The target is an HPr family phosphocarrier protein from Alicyclobacillus fastidiosus.

Target sequence: MFRKKVTVHETSLTHQEASQIVREAHRFSSDIYIEKGNKTASAKSVLGLIALMISPGETVTVAASGTDAGLAVQSISTLLEK

Starting antibody Fv, numbered sequentially along each chain: VH: EVQLVESGGGVVQPGGSLRLSCAVSGFTVSSYNMHWVRQAPGKGLDWVSLIWAGGGSTYYADSVKGRFTISRDSSKNSLYLQMNSLRTEDTALYYCAKEASEGFVSLRGIFDIWGQGTMVTVSS VL: DIQMTQSPSSLSASVGDRVTITCRASQSIENLLNWYQQKPGKAPKLLIYVANKLQSGVPSRFSGSGSGTDFTLTISSLQPEDFATYYCQQADDYPYTFGPGTKVDIK

Modelled complex:
């Protein structure tokens, strides 16, 4: 399992931003999760990502498990940091 | 009523195999992160394995990696632990546990529902 | 792996006493610390999650505090049904790890 802490730099995750993350996450066979404190949502679920209510400047963790998990974590982390 | 019922424990020689089952009622097994946790007689709790909701990715404690396989069957609403190459240090009461959730969000590492456990004894 | 310790390993107390159990993590786990009660022959039962939140159905005499590396479970007025072993558990990183437990005996 790969995990990376990320400071979210852009705006709050709206439906548009969540959809972009979901599209990128689906490029990977790994399961990918975003952790905010004790709360976790799948990076492949728009509703889950919105329910986390991530704000700009917050620190979250991107976690993934599977054969391409390292690449998945890096790709999703880059999206969240923009 | 939410309930987890483990079965499949027994006495086995070192190097042997067992398959544990956890019958789930009151919720859909694939909708929550599910775990196995074990407790050696007179000892503390030792996390064993996880299967994530949805996609079903798995993760294992180093002590069991390569020997144990967690799985689930949605048609039987059940969780399983296939244990191969068993060692005496695997002797324990094995619990299945549900990770807590709030809608589409998991409450990470919070085990809100436990079964009663099934005993595995590995001895010569 | 994050190592968890608990103190004391056991204690005896009278009904009505204030009981304090401590838990220490080998590195900061922020507030990601849960407490479980386990009575003999029973499965663990969640008492407190994320350091200080009381699980539904748990009596208000139980409370939790702490952050970082040091955490405390308090029973404000010990009752006969509180005879059990209490475990802390970190939920910051895999593998999730438990403290060794604190056994509470009623005098």
């Amino acid at each position: 399992m790969f995990r990376k802490k990320v400071t979210v730099h852009e705006t709050s995750l709206t439906h548009q931003e969540a959809s972009q993350i979901v599209r990128e996450a689906h490029r990977f066979s790994s399961d990918i999760y975003i952790e905010k404190g004790n709360k976790t949502a799948s990076a492949k679920s728009v509703l889950g990502l919105i329910a986390l209510m991530i704000s700009p400047g917050e620190t979250v963790t991107v976690a993934a498990s599977g054969t391409d998990a390292g690449l998945a974590v890096q790709s999703i982390s880059t999206l969240l940091e923009k | 009523e939410v309930q987890l019922v483990e079965s499949g424990g027994g006495v086995v020689q070192p190097g042997g195999s067992l398959r544990l089952s956890c019958a789930v009622s009151g919720f859909t097994v694939s909708s929550y992160n599910m775990h196995w946790v074990r407790q050696a007689p007179g000892k503390g709790l030792d996390w064993v394995s996880l299967i994530w909701a949805g996609g079903g990715s798995t993760y294992y404690a180093d002590s069991v990696k390569g020997r144990f396989t967690i799985s689930r069957d949605s048609s039987k609403n059940s969780l399983y632990l296939q244990m191969n190459s068993l060692r005496t240090e695997d002797t324990a009461l094995y619990y299945c546990a549900k990770e807590a959730s709030e809608g589409f969000v998991s409450l990470r590492g919070i085990f809100d529902i436990w079964g009663q456990g099934t005993m595995v004894t590995v001895s010569s | 792996d994050i190592q968890m310790t608990q103190s004391p390993s056991s204690l005896s107390a009278s009904v009505g006493d204030r009981v304090t159990i401590t838990c220490r993590a080998s590195q900061s786990i922020e507030n990601l610390l849960n407490w479980y009660q386990q009575k003999p022959g029973k499965a663990p039962k969640l008492l407190i999650y994320v350091a200080n939140k009381l699980q539904s159905g748990v009596p208000s005499r139980f409370s939790g505090s702490g952050s970082g590396t040091d955490f405390t479970l308090t029973i404000s007025s010990l009752q006969p049904e509180d005879f059990a072993t209490y475990y802390c558990q970190q939920a910051d990183d895999y593998p999730y790890t438990f403290g060794p437990g604190t056994k509470v005996d009623i005098k």

All structures and binding outcomes described here are computed predictions, not measurements.

## Candidate 1: VH 52 and 105

VH Trp52→Phe + VH Val105→Ile is predicted to be neutral, so the starting design remains the running best. In CDR-H2, the smaller ring of Phe52 covers target Met1 and Tyr33, as tryptophan does. In CDR-H3, Ile105 keeps valine's contacts with Ala51 and Leu52 on a target helix and also reaches target Lys39. Both mutations preserve the character of the side chain.

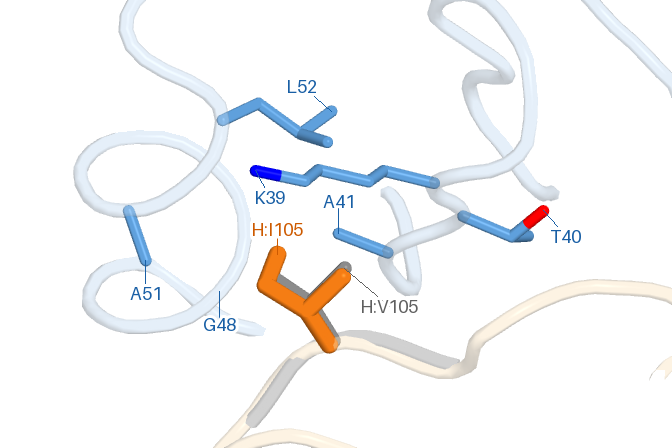
VH Val105→Ile near target Lys39, Ala51 and Leu52, with the old side chain gray, the new one orange and the target's residues blue. Throughout, dashed lines are the polar contacts of just the one model drawn; the text counts only contacts that most of the models share.

## Candidate 2: VH 52 and VL 93

VH Trp52→Val + VL Asp93→Arg ranks far lower than the running best. Val52 still touches target Tyr33 but no longer reaches Met1. In CDR-L3, reversing the charge of Asp93 removes its salt bridge with target Arg3, and the arginine finds no lasting partner. VH Ser57 also loses its hydrogen bond to the backbone of target Ser65. Either mutation could account for the drop.

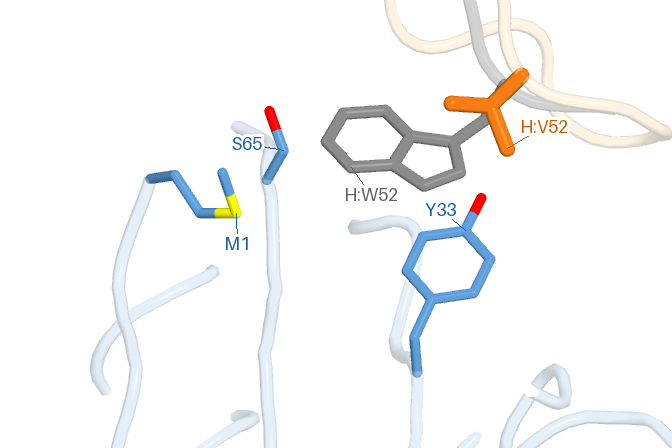
VH Trp52→Val, shown with target Met1, Tyr33 and Ser65.

## Candidate 3: VH 108

VH Arg108→Glu gives a much poorer predicted binder. Although it lies near the positive target Arg3, Arg108 in CDR-H3 forms a salt bridge with target Glu35, hydrogen-bonds to the backbone of Gly37 and pairs its own backbone with that of Asn38. The mutant cannot be placed reliably on the target, so its contacts are unknown. Repulsion between the new glutamate and target Glu35 is a likely cause.

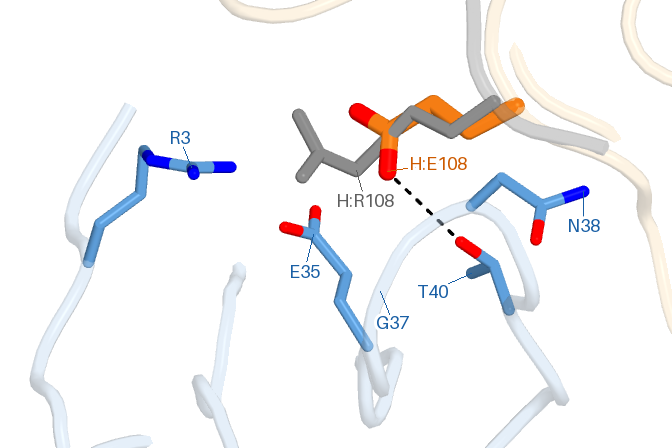
VH Arg108→Glu, shown with target Arg3, Glu35, Gly37 and Asn38.

## Candidate 4: VH 59 and VL 92

With VH Tyr59→Leu + VL Asp92→Trp, the design is predicted to bind worse. Tyr59 in CDR-H2 rests against target Met1, a contact that leucine does not maintain. Asp92 in CDR-L3 only grazes target Arg3, and tryptophan there engages nothing consistently. The cost may come from lost packing, from removing a negative charge near Arg3, or from both.

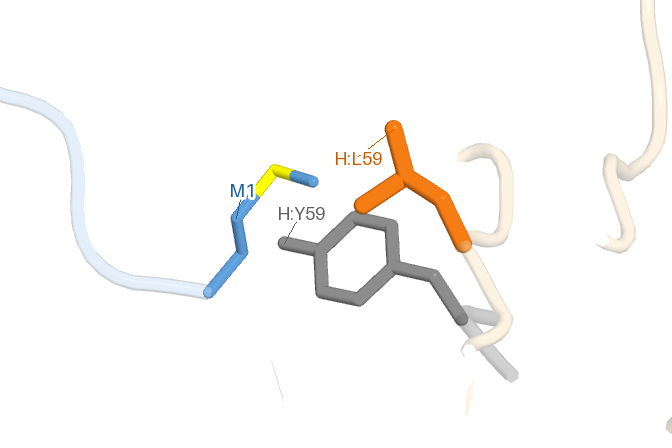
VH Tyr59→Leu beside target Met1.

## Candidate 5: VH 57, VH 110 and VL 30

VH Ser57→Arg + VH Ile110→Val + VL Glu30→Asp is predicted to be strongly deleterious. Ser57 in CDR-H2 sits against target Asp31, hydrogen-bonding to it through both backbone and side chain, and also bonds to the backbone of target Ser65. Ile110 only brushes target Asn38, and Glu30 has no persistent contact. The modelled complex is too uncertain to interpret. Arginine may be too large for the serine's place despite its complementary charge, but its effect is not isolated.

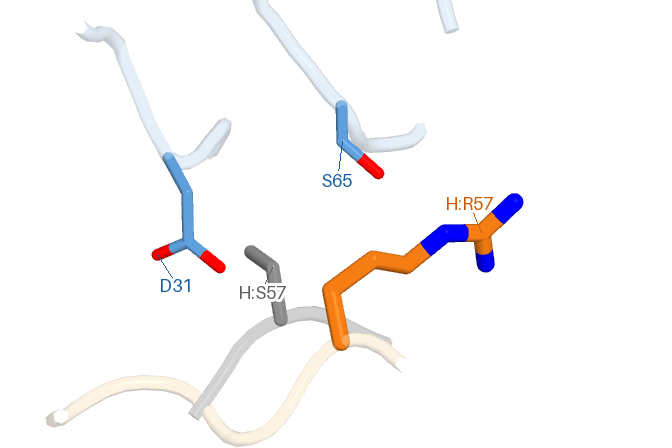
VH Ser57→Arg, shown with target Asp31 and Ser65.

## Candidate 6: VH 59

VH Tyr59→Ile ranks about level with the running best and is not carried forward. Isoleucine keeps the contact with target Met1, so this position appears to need neither a ring nor a hydroxyl. Leucine lacks that contact in candidate 4, perhaps because it branches differently, although a second mutation clouds the comparison.

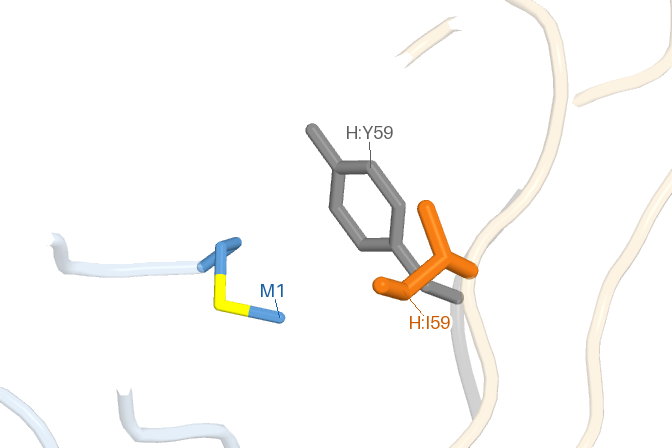
VH Tyr59→Ile beside target Met1.

## Candidate 7: VH 52, VH 107 and VL 32

VH Trp52→Phe + VH Leu107→Phe + VL Leu32→Ile ranks higher and becomes the running best. Phe52 retains target Met1 and Tyr33. In CDR-H3, Leu107 only skims target Asn38 and Lys39, whereas Phe107 lies against Lys39, whose long aliphatic stem can suit a ring. In CDR-L1, Ile32 adds target Gly37 to the existing contact with Asn38.

Elsewhere, VH Phe104 gains target Gly48 alongside Leu47, while VH Ser57 loses its bond to target Ser65. Broader packing plausibly explains the gain, but no single mutation can be credited.

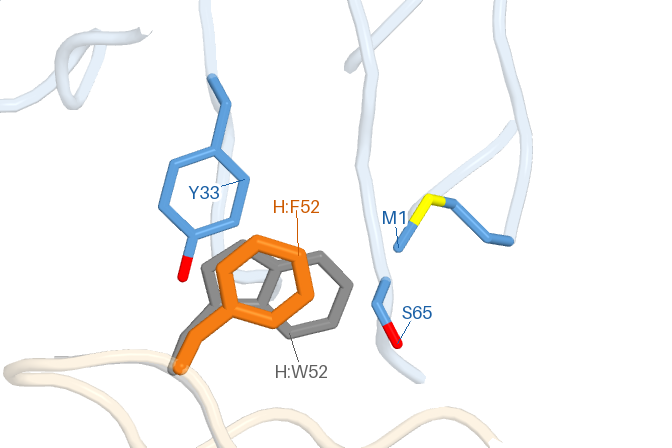
VH Trp52→Phe, shown with target Met1, Tyr33 and Ser65.

## Candidate 8: VH 107

VH Phe107→Glu is predicted to bind worse than the new running best. Glutamate trades the ring's packing against target Lys39 for a salt bridge with that lysine and a hydrogen bond to target Asn38. Charged groups give up favorable interactions with water when they enter an interface, and these new bonds may not repay that cost and the lost packing.

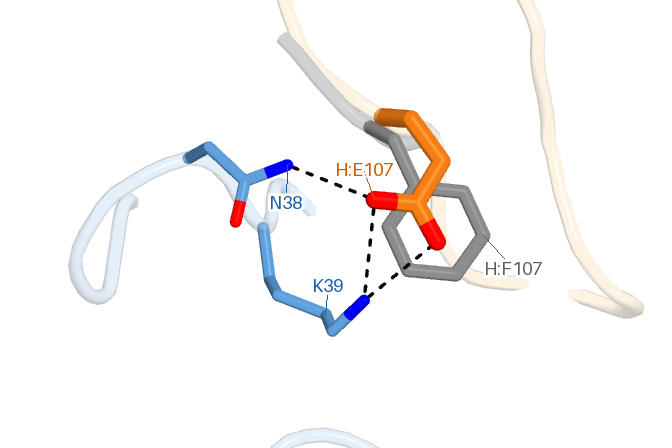
VH Phe107→Glu, shown with target Asn38 and Lys39.

## Candidate 9: VH 108

VH Arg108→Lys is a better predicted binder and takes over as the running best. Lysine preserves the salt bridge with target Glu35, the packing against Glu35 and Asn38, and the backbone pairing with Asn38. It remains close to target Arg3 and gives up the hydrogen bond to Gly37. The contacts do not explain the gain, but together with candidate 3 the result suggests that positive charge matters more here than arginine itself.

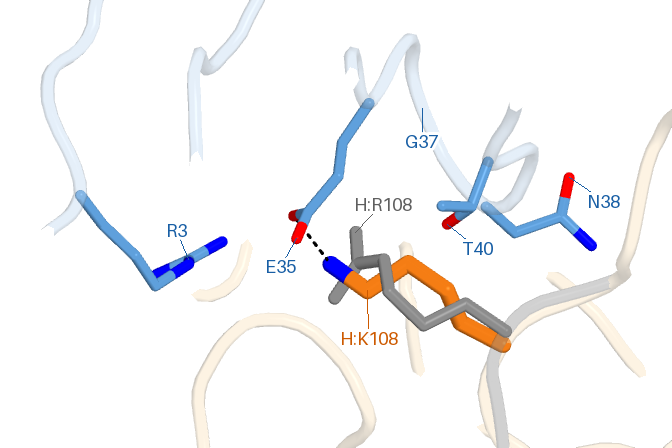
VH Arg108→Lys, shown with target Arg3, Glu35, Gly37 and Asn38.

## Candidate 10: VH 110 and VL 93

The pair VH Ile110→Val + VL Asp93→Ser ranks lower. Valine, like isoleucine, has only marginal contact with target Asn38. Ser93 cannot replace the salt bridge with target Arg3, and VH Phe104 also slips off target Gly48. The missing salt bridge is the likelier cause, consistent with candidate 2, though neither candidate changes Asp93 alone.

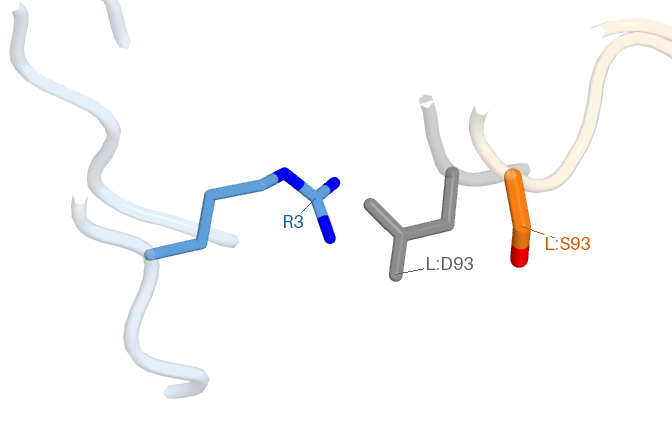
VL Asp93→Ser beside target Arg3.

## Candidate 11: VH 105

For VH Val105→Trp, the prediction is far worse binding. In the running best, Val105 touches target Lys39, Ala51 and Leu52. Tryptophan keeps the first two but loses Leu52. The site between target strand and helix probably fits a compact hydrophobic group better than a broad, rigid double ring.

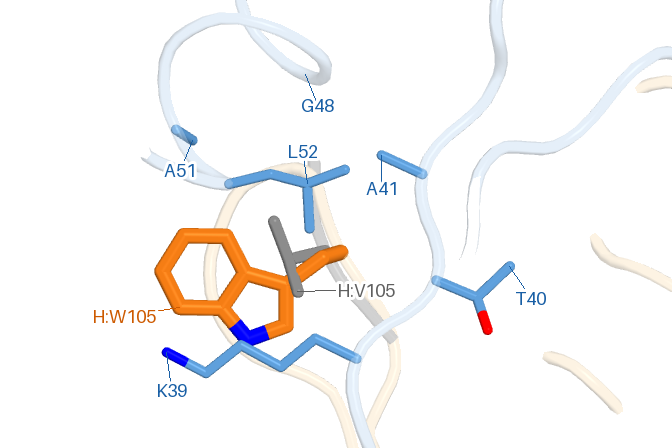
VH Val105→Trp, shown with target Lys39, Ala51 and Leu52.

## Candidate 12: VH 105 and 110

VH Val105→Ile + VH Ile110→Lys is predicted to be beneficial, and both mutations enter the running best. Ile105 meets the same target residues as valine: Lys39, Ala51 and Leu52. Lys110 gives up a faint contact with target Asn38 and forms no stable new one. Isoleucine may fill its site more fully, but it is also part of the neutral candidate 1, and the contacts do not reveal which mutation helps.

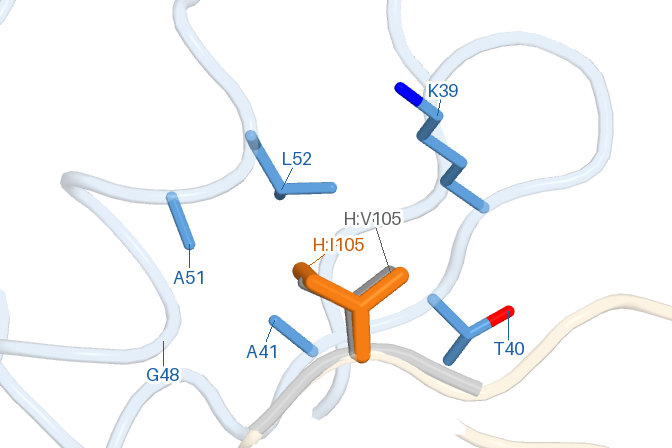
VH Val105→Ile, shown with target Lys39, Ala51 and Leu52.

## Candidate 13: VH 55, 107 and 108

VH Gly55→Tyr + VH Phe107→Arg + VH Lys108→His ranks far below the running best. Beforehand, Gly55 in CDR-H2 lightly touches target Asp31, Phe107 lies against Lys39, and Lys108 pairs with Glu35. No trustworthy binding mode emerges for the mutant. Tyrosine may crowd Asp31, arginine may repel Lys39, and histidine, shorter and mostly uncharged, is a poor substitute in a salt bridge. These possibilities cannot be separated.

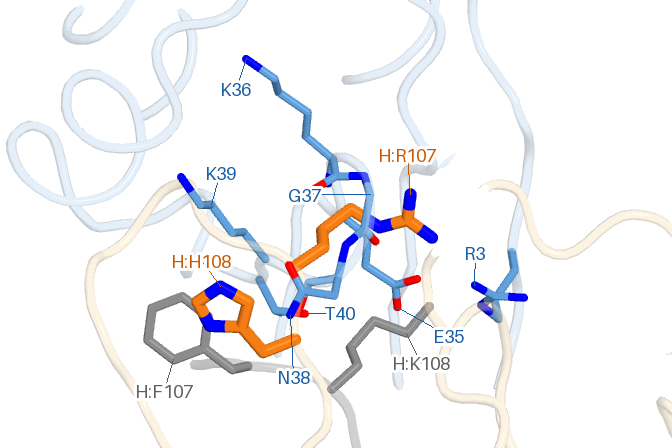
VH Lys108→His and VH Phe107→Arg laid onto the earlier design's pose, with target Glu35, Asn38 and Lys39.

## Candidate 14: VH 52

VH Phe52→Leu is a poorer predicted binder. Leucine holds on to target Tyr33 but loses Met1, just as valine does in candidate 2. Both tryptophan and phenylalanine reach the two residues, which suggests that a broad aromatic face is needed to span them.

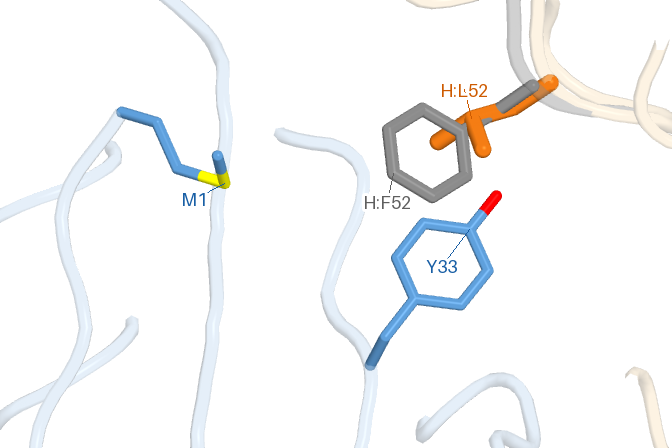
VH Phe52→Leu, shown with target Met1 and Tyr33.

## Candidate 15: VH 105, VL 49 and VL 94

VH Ile105→Thr + VL Tyr49→Phe + VL Tyr94→Ala is predicted to be deleterious. The smaller, more polar Thr105 keeps target Ala51 and Leu52 but loses Lys39. In the framework, Phe49 drops tyrosine's slight contact with target Asn38. In CDR-L3, Ala94 lacks tyrosine's contact with target Met1, and VH Tyr59 loses Met1 as well. Reduced packing at several sites probably contributes.

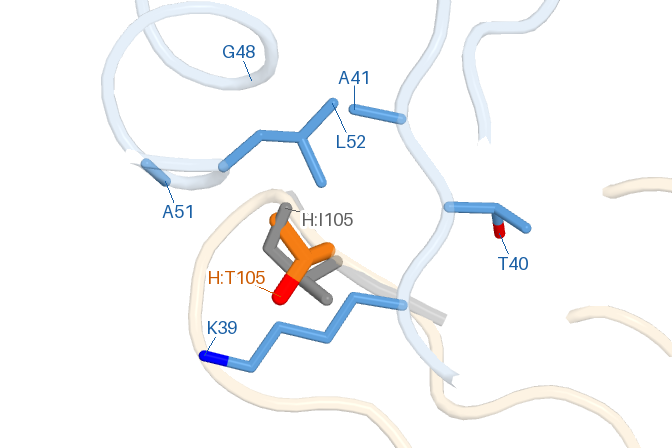
VH Ile105→Thr, shown with target Lys39, Ala51 and Leu52.

## The overall best

Candidate 12 is the overall best. It is predicted to bind far better than the starting design, with a confidently modelled interface. It carries VH Trp52→Phe + VH Val105→Ile + VH Leu107→Phe + VH Arg108→Lys + VH Ile110→Lys + VL Leu32→Ile.

Final sequence: VH: EVQLVESGGGVVQPGGSLRLSCAVSGFTVSSYNMHWVRQAPGKGLDWVSLIFAGGGSTYYADSVKGRFTISRDSSKNSLYLQMNSLRTEDTALYYCAKEASEGFISFKGKFDIWGQGTMVTVSS VL: DIQMTQSPSSLSASVGDRVTITCRASQSIENILNWYQQKPGKAPKLLIYVANKLQSGVPSRFSGSGSGTDFTLTISSLQPEDFATYYCQQADDYPYTFGPGTKVDIK

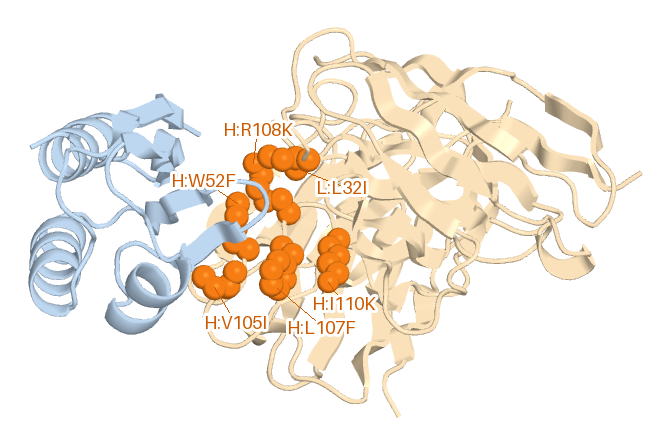
The whole final complex, with the target pale blue, the binder pale orange and the side chains that differ from the start as orange spheres.

## What the target wants

Around target Met1 and Tyr33, the predictions favor an aromatic residue at VH 52, supported by VL Tyr94 and by tyrosine or isoleucine at VH 59. Nearby, the small VH Ser57 supplies hydrogen bonds to target Asp31.

Along the target helix and Lys39, they favor hydrophobic packing: VH Phe104 on Leu47 and Gly48, isoleucine or valine at VH 105, and phenylalanine at VH 107. VH Ser106 pairs its backbone with target Thr40, while VL Ile32 and VL Val50 flank target Asn38, though VH 104, VH 106 and VL 50 are never varied.

The favored charges are a positive one at VH 108, preferably lysine, facing target Glu35, and probably aspartate at VL 93, facing target Arg3.

The predictions argue against aliphatic residues at VH 52, tryptophan at VH 105 and glutamate at VH 107 or 108. On the weaker evidence of combined mutations, they also disfavor enlarging VH Ser57, trimming VL Tyr94 or removing the charge of VL Asp93.